Researcher: The target is bacterial uL6, a protein of the large ribosomal subunit. Where does the binder sit on it?

Modeller: It lies across a surface of beta strands and their neighbouring loops. All the structures and binding outcomes here are computed predictions, not measurements.

Researcher: The target sequence is MSRIGRLHITVPAGVTVEYNNQVVTVKGPKGTLTQHIDSRHIGVTVEGNEVHVTRNNEELQTKAMHGLYRALIHNMVTGVVTPYTKTLVIAGVGYKAAVAGNKLTMSLGFSHPVDYTIPEGVSIACPDANTIVVTGISKEQVGQVAATIKSKRPVEPYHNYGVHYSDEVLVKKEGKTAGK

The starting binder, a nanobody of 126 residues, is QVQLVESGGGLVQAGGSLRLSCAASGRTFDIILIGWYRQAPGKQRELVAAILFDGKTLYGDFVKGRFTISRGNAKNTVYLQMNSLSVEDTAVYYCAAITFGGISPSASVSKAYDYWGQGTQVTVSS

How do they meet?

Modeller: I number each chain sequentially, without an antibody scheme. In the binder's first binding loop, CDR1, F29 rests against target K30 and D30 forms a salt bridge with it. In CDR2, D54 hydrogen-bonds to target T85. In CDR3, F100 and I103 both make backbone hydrogen bonds to target K30 and lie against target I137. Framework Y37 hydrogen-bonds to the backbone of target P127.

Researcher: Each trial mutates the current lead, meaning the best binder so far. Is I32->T bad news for binding?

Modeller: Yes, predicted binding suffers. I32 in CDR1 rests on target T135, and with threonine the complex has no reliable pose. Threonine keeps the branched shape but is smaller and more polar, so lost hydrophobic contact is a plausible cause. The starting design remains the current lead.

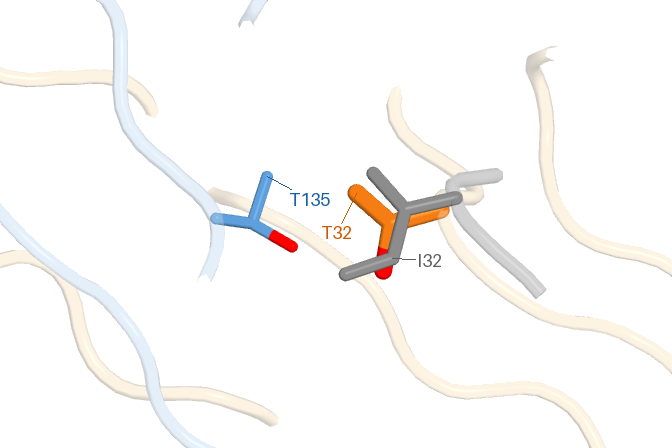
I32->T beside target T135, with the old side chain gray, the new one orange and target residues blue. These views use one predicted model apiece and draw its polar contacts as dashes; the discussion ignores those that don't recur across predictions.

Researcher: With K56->N, would the binder hold the target more firmly?

Modeller: No, less firmly, according to the prediction. K56 in CDR2 only grazes target S166, and the asparagine variant cannot be placed with confidence. The mutation removes length and positive charge, but so faint a contact doesn't explain the loss. K56 stays.

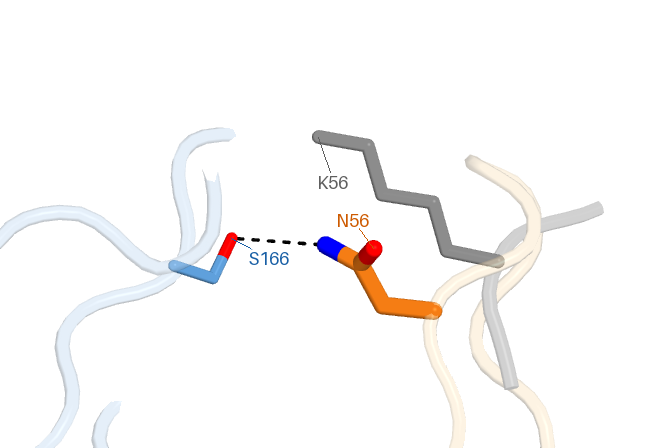
K56->N near target S166.

Researcher: Would L58->Y hurt how the binder sticks?

Modeller: Yes, it's predicted to hurt. L58 in CDR2 sits against target P127 and T131, whereas tyrosine leaves the binding arrangement uncertain. Leucine suits the nonpolar ring of a proline, and a longer, rigid aromatic side chain may not fit the same space. L58 is kept.

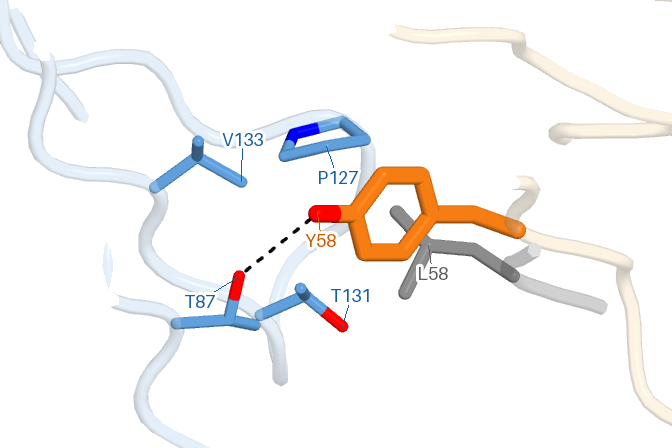
L58->Y among target T87, P127, T131 and V133.

Researcher: Briefly: S110->T and binding?

Modeller: It impairs predicted binding. S110 in CDR3 lightly brushes target V122 and S123, and no dependable pose emerges with threonine. The extra methyl group might crowd the loop, though the contacts don't establish that. The current lead is unchanged.

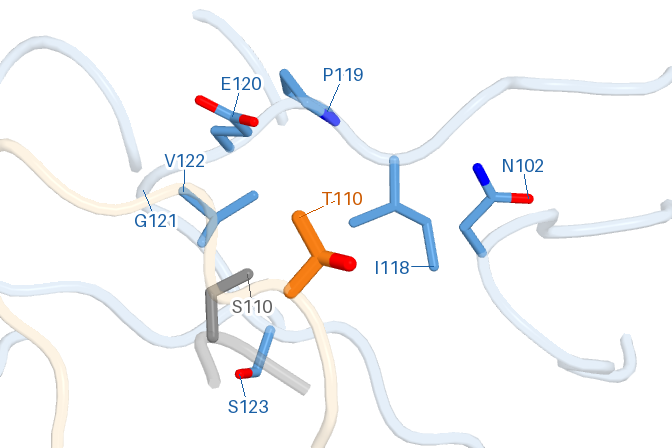
S110->T, with the variant laid onto the earlier pose, near target E120, G121, V122 and S123.

Researcher: Does S110->Q reduce how well the binder holds on?

Modeller: Yes, the modelled hold is reduced. Serine's light touch on target V122 and S123 again gives way to an uncertain pose. Glutamine and threonine differ in shape but are both larger than serine, which suggests limited room here. S110 stays.

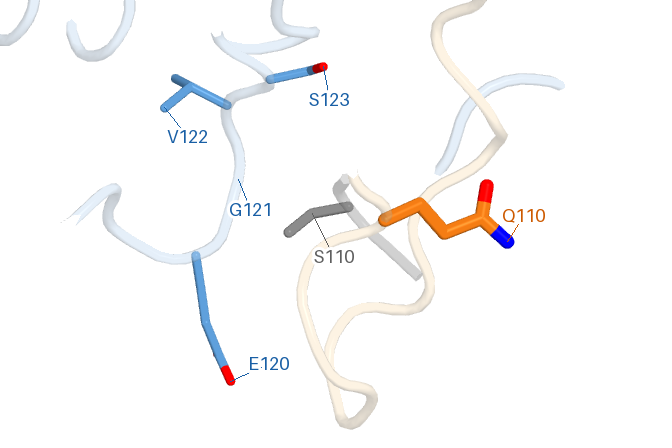
S110->Q alongside target E120, G121, V122 and S123.

Researcher: Quick check on I103->V: gain, loss, or wash?

Modeller: A predicted gain. Like isoleucine, valine at this CDR3 position makes a backbone-to-backbone hydrogen bond with target K30 and nestles against target G121 and I137. Elsewhere, binder F29 picks up contact with target V81. Trimming a carbon while keeping a branched hydrophobic group may let the loops settle better. This variant becomes the current lead.

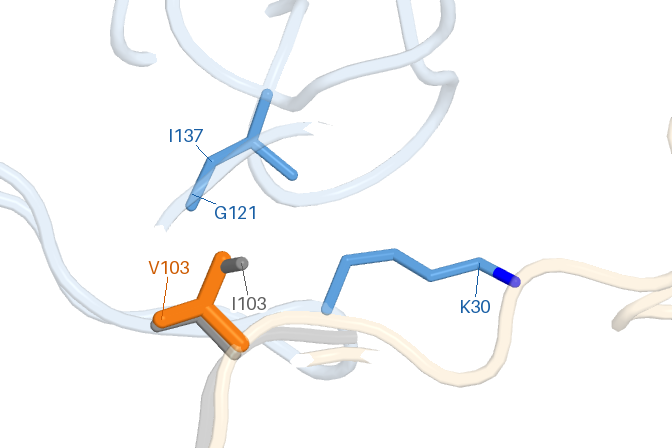
I103->V with target K30, G121 and I137.

Researcher: Is I32->H bad news for binding?

Modeller: Yes, predicted binding suffers badly. Isoleucine leans on target T135, while histidine yields no trustworthy pose. Its flat, polar ring is probably a poor substitute for an aliphatic group, in keeping with the threonine result. I32 is retained.

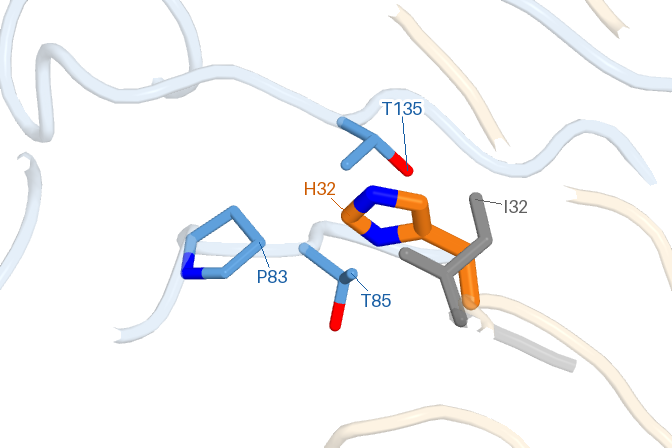
I32->H, with the variant laid onto the earlier pose, near target P83, T85 and T135.

Researcher: Would F100->M give a firmer hold?

Modeller: No, a weaker one is expected. Besides its backbone bond to target K30, F100 lies against target P83, S123, T135, G136 and I137. The methionine variant has no well-defined placement. Methionine is also hydrophobic, but its thin, flexible chain presumably cannot cover this patch as a broad ring does. F100 stays.

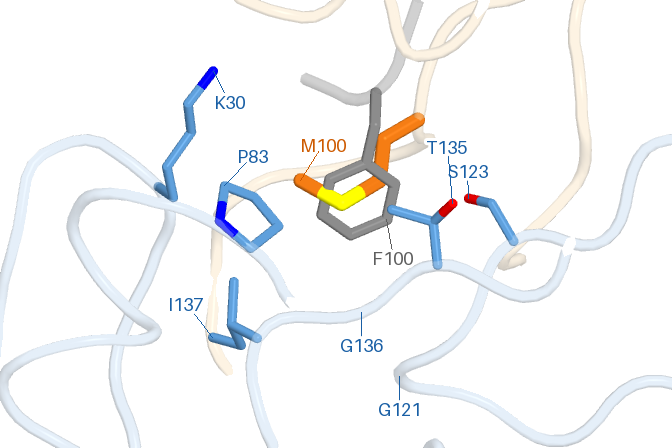
F100->M amid target K30, P83, S123, T135, G136 and I137.

Researcher: Would L33->I hurt how the binder sticks?

Modeller: No, it's predicted to help. L33 in CDR1 touches target P127, and isoleucine keeps that contact while also reaching target V133. Binder S110 also settles against target S123. The residues are isomers, so the benefit probably comes from shape, with the branch now closer to the backbone. L33->I joins I103->V in the current lead.

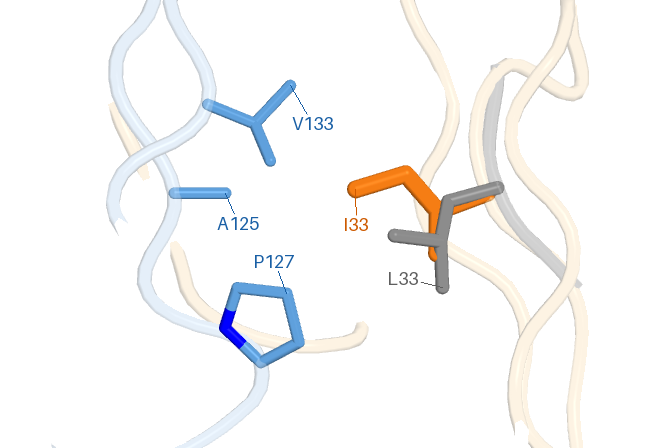
L33->I beside target A125, P127 and V133.

Researcher: In brief: L52->I and binding?

Modeller: It improves computed binding. Both side chains at this CDR2 position meet target T87 and V133, so the local contacts don't explain why. Farther away, binder K111 gains a backbone-to-backbone hydrogen bond with target I124, and binder S110 trades its contact with target S123 for a hydrogen bond to the backbone of target G101. A subtle adjustment across the interface may be responsible. The mutation is carried forward.

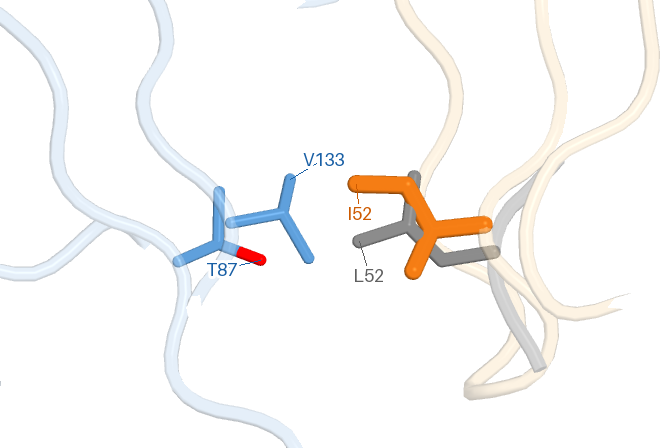
L52->I next to target T87 and V133.

Researcher: Does F53->I reduce the binder's hold?

Modeller: No, the predicted hold becomes firmer. In the current lead, F53 in CDR2 rests on target P83 and T85, and isoleucine does the same. Neighbouring binder I52 now reaches target T85 too, perhaps because the bulky ring is gone. The gain comes although binder K56 loses contact with target S166 and the recent hydrogen bonds from binder S110 and K111 disappear. The current lead now includes I53.

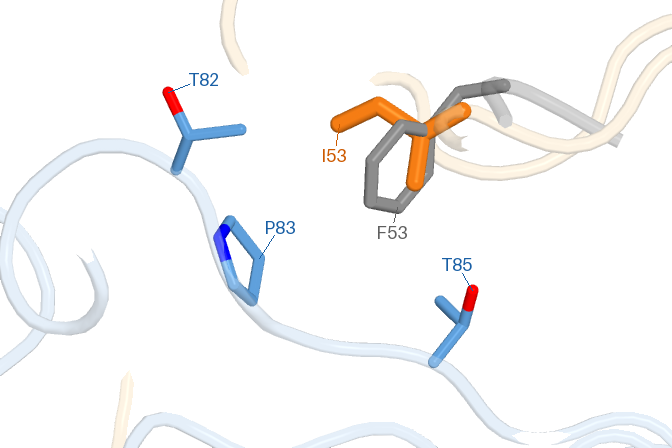
F53->I with target T82, P83 and T85.

Researcher: And I52->T: gain, loss, or wash?

Modeller: A large predicted loss. I52 spans target T85, T87 and V133, but threonine retains only T85, and the pose shifts. Binder D54 and K56 gain hydrogen bonds to the backbone of target T85, while binder D30 loses its salt bridge with target K30 and binder F100 comes off target P83. Since both leucine and isoleucine reach target V133, a larger hydrophobic group seems needed to keep the binder seated. I52 stays.

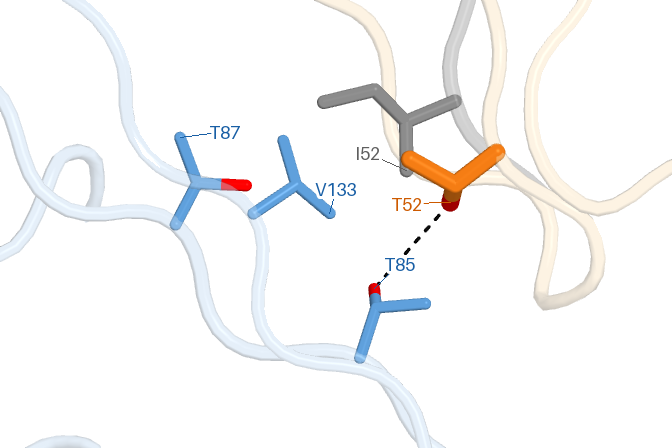
I52->T beside target T85, T87 and V133.

Researcher: Is D54->M bad news for binding?

Modeller: Yes, modelled binding falls sharply. The hydrogen bond from D54 to target T85 is lost, and methionine lies against target T82 instead. Aspartate is a good acceptor for a threonine's hydrogen bond, and the new nonpolar contact apparently cannot make up for it. D54 is kept.

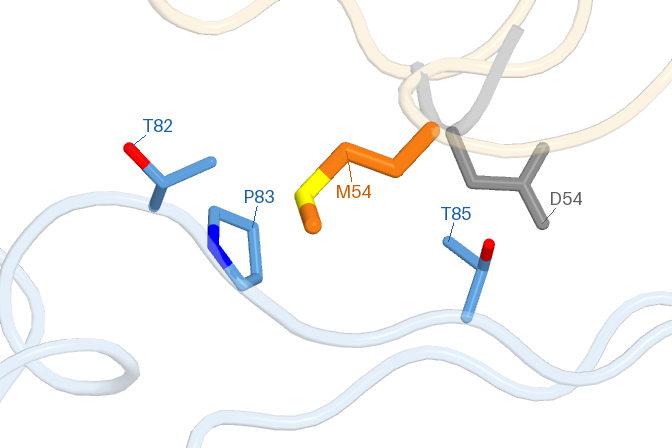
D54->M near target T82, P83 and T85.

Researcher: With I32->R, would the binder hold on more firmly?

Modeller: No, the predicted hold is far weaker. Arginine preserves the contact with target T135 and adds a hydrogen bond to the backbone of target P83, while binder V109 gains contact with target S123. However, binder I52 loses target T85, binder D54 switches its hydrogen bond from target T85 to T87, and binder R27 comes close to the likewise positive target K30. Accommodating a long, charged side chain seems to cost more elsewhere than it gains locally. The current lead keeps I32.

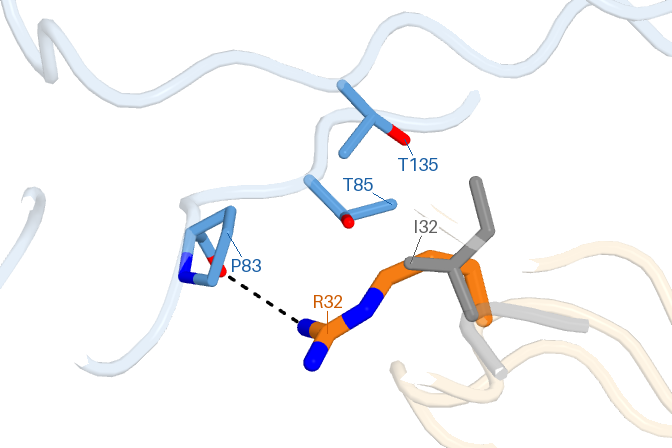
I32->R with target P83, T85 and T135.

Researcher: Would A107->G hurt how the binder sticks?

Modeller: No, it's expected to help. A107 in CDR3 has no consistent contact with the target, whereas glycine forms a backbone-to-backbone hydrogen bond with target G121. Binder V109 also comes to rest on target G121 and V122. Glycine allows backbone angles that alanine disfavors, which may let the loop approach more closely. The mutation is kept.

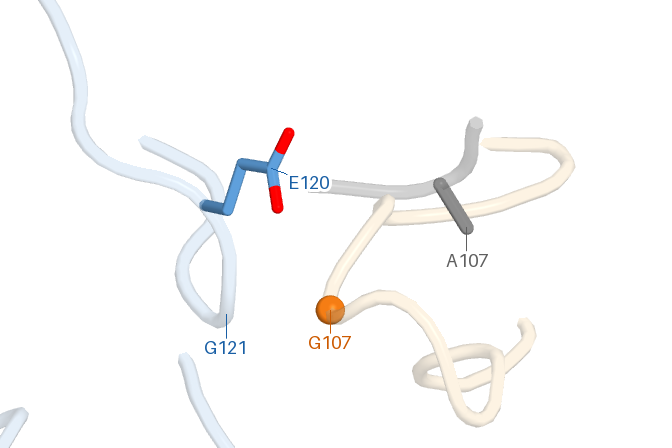
A107->G, with the old binder laid onto the new pose, near target E120 and G121.

Researcher: Which design is best overall?

Modeller: The one combining L33->I, L52->I, F53->I, I103->V and A107->G. It is predicted to bind far better than the starting design, with a confidently modelled interface.

Its sequence is QVQLVESGGGLVQAGGSLRLSCAASGRTFDIIIIGWYRQAPGKQRELVAAIIIDGKTLYGDFVKGRFTISRGNAKNTVYLQMNSLSVEDTAVYYCAAITFGGVSPSGSVSKAYDYWGQGTQVTVSS

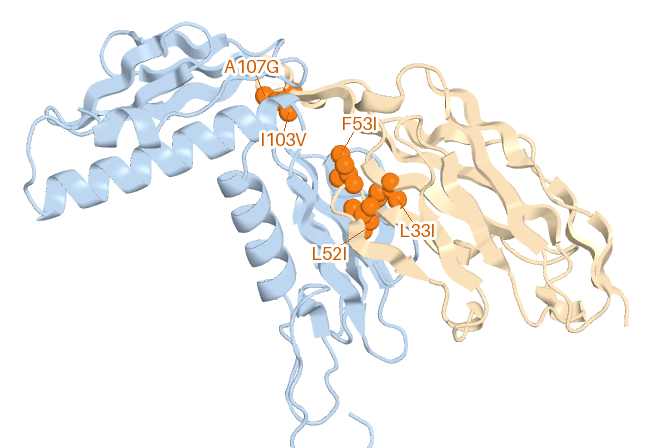
The final complex, with the target pale blue, the binder pale orange and the side chains that differ from the start as orange spheres.

Researcher: What does this target want from a binder?

Modeller: The predictions favor branched hydrophobic side chains over the target's strands and their edges, where threonine, valine and proline all offer nonpolar surface. Binder I32 covers target T135, binder I33 meets target V133, and binder L58 lies on target P127 and T131. Binder I52 and I53 together cover target P83, T85 and T87. In CDR3, the favored residues are a broad aromatic at 100, a compact valine at 103 and a flexible glycine at 107, with backbone hydrogen bonds to target K30 and G121. Binder D54 supplies a hydrogen bond to target T85, and binder D30 pairs with target K30, though no trial mutates D30.

The predictions argue against polar or charged replacements at binder position 32, threonine at 52, methionine at 54 or 100, asparagine at 56, tyrosine at 58, and enlarging serine 110 to threonine or glutamine. They favor refining shape while preserving the existing fit, since new hydrogen bonds bring no net benefit here when they come with disruption around target T85 and K30.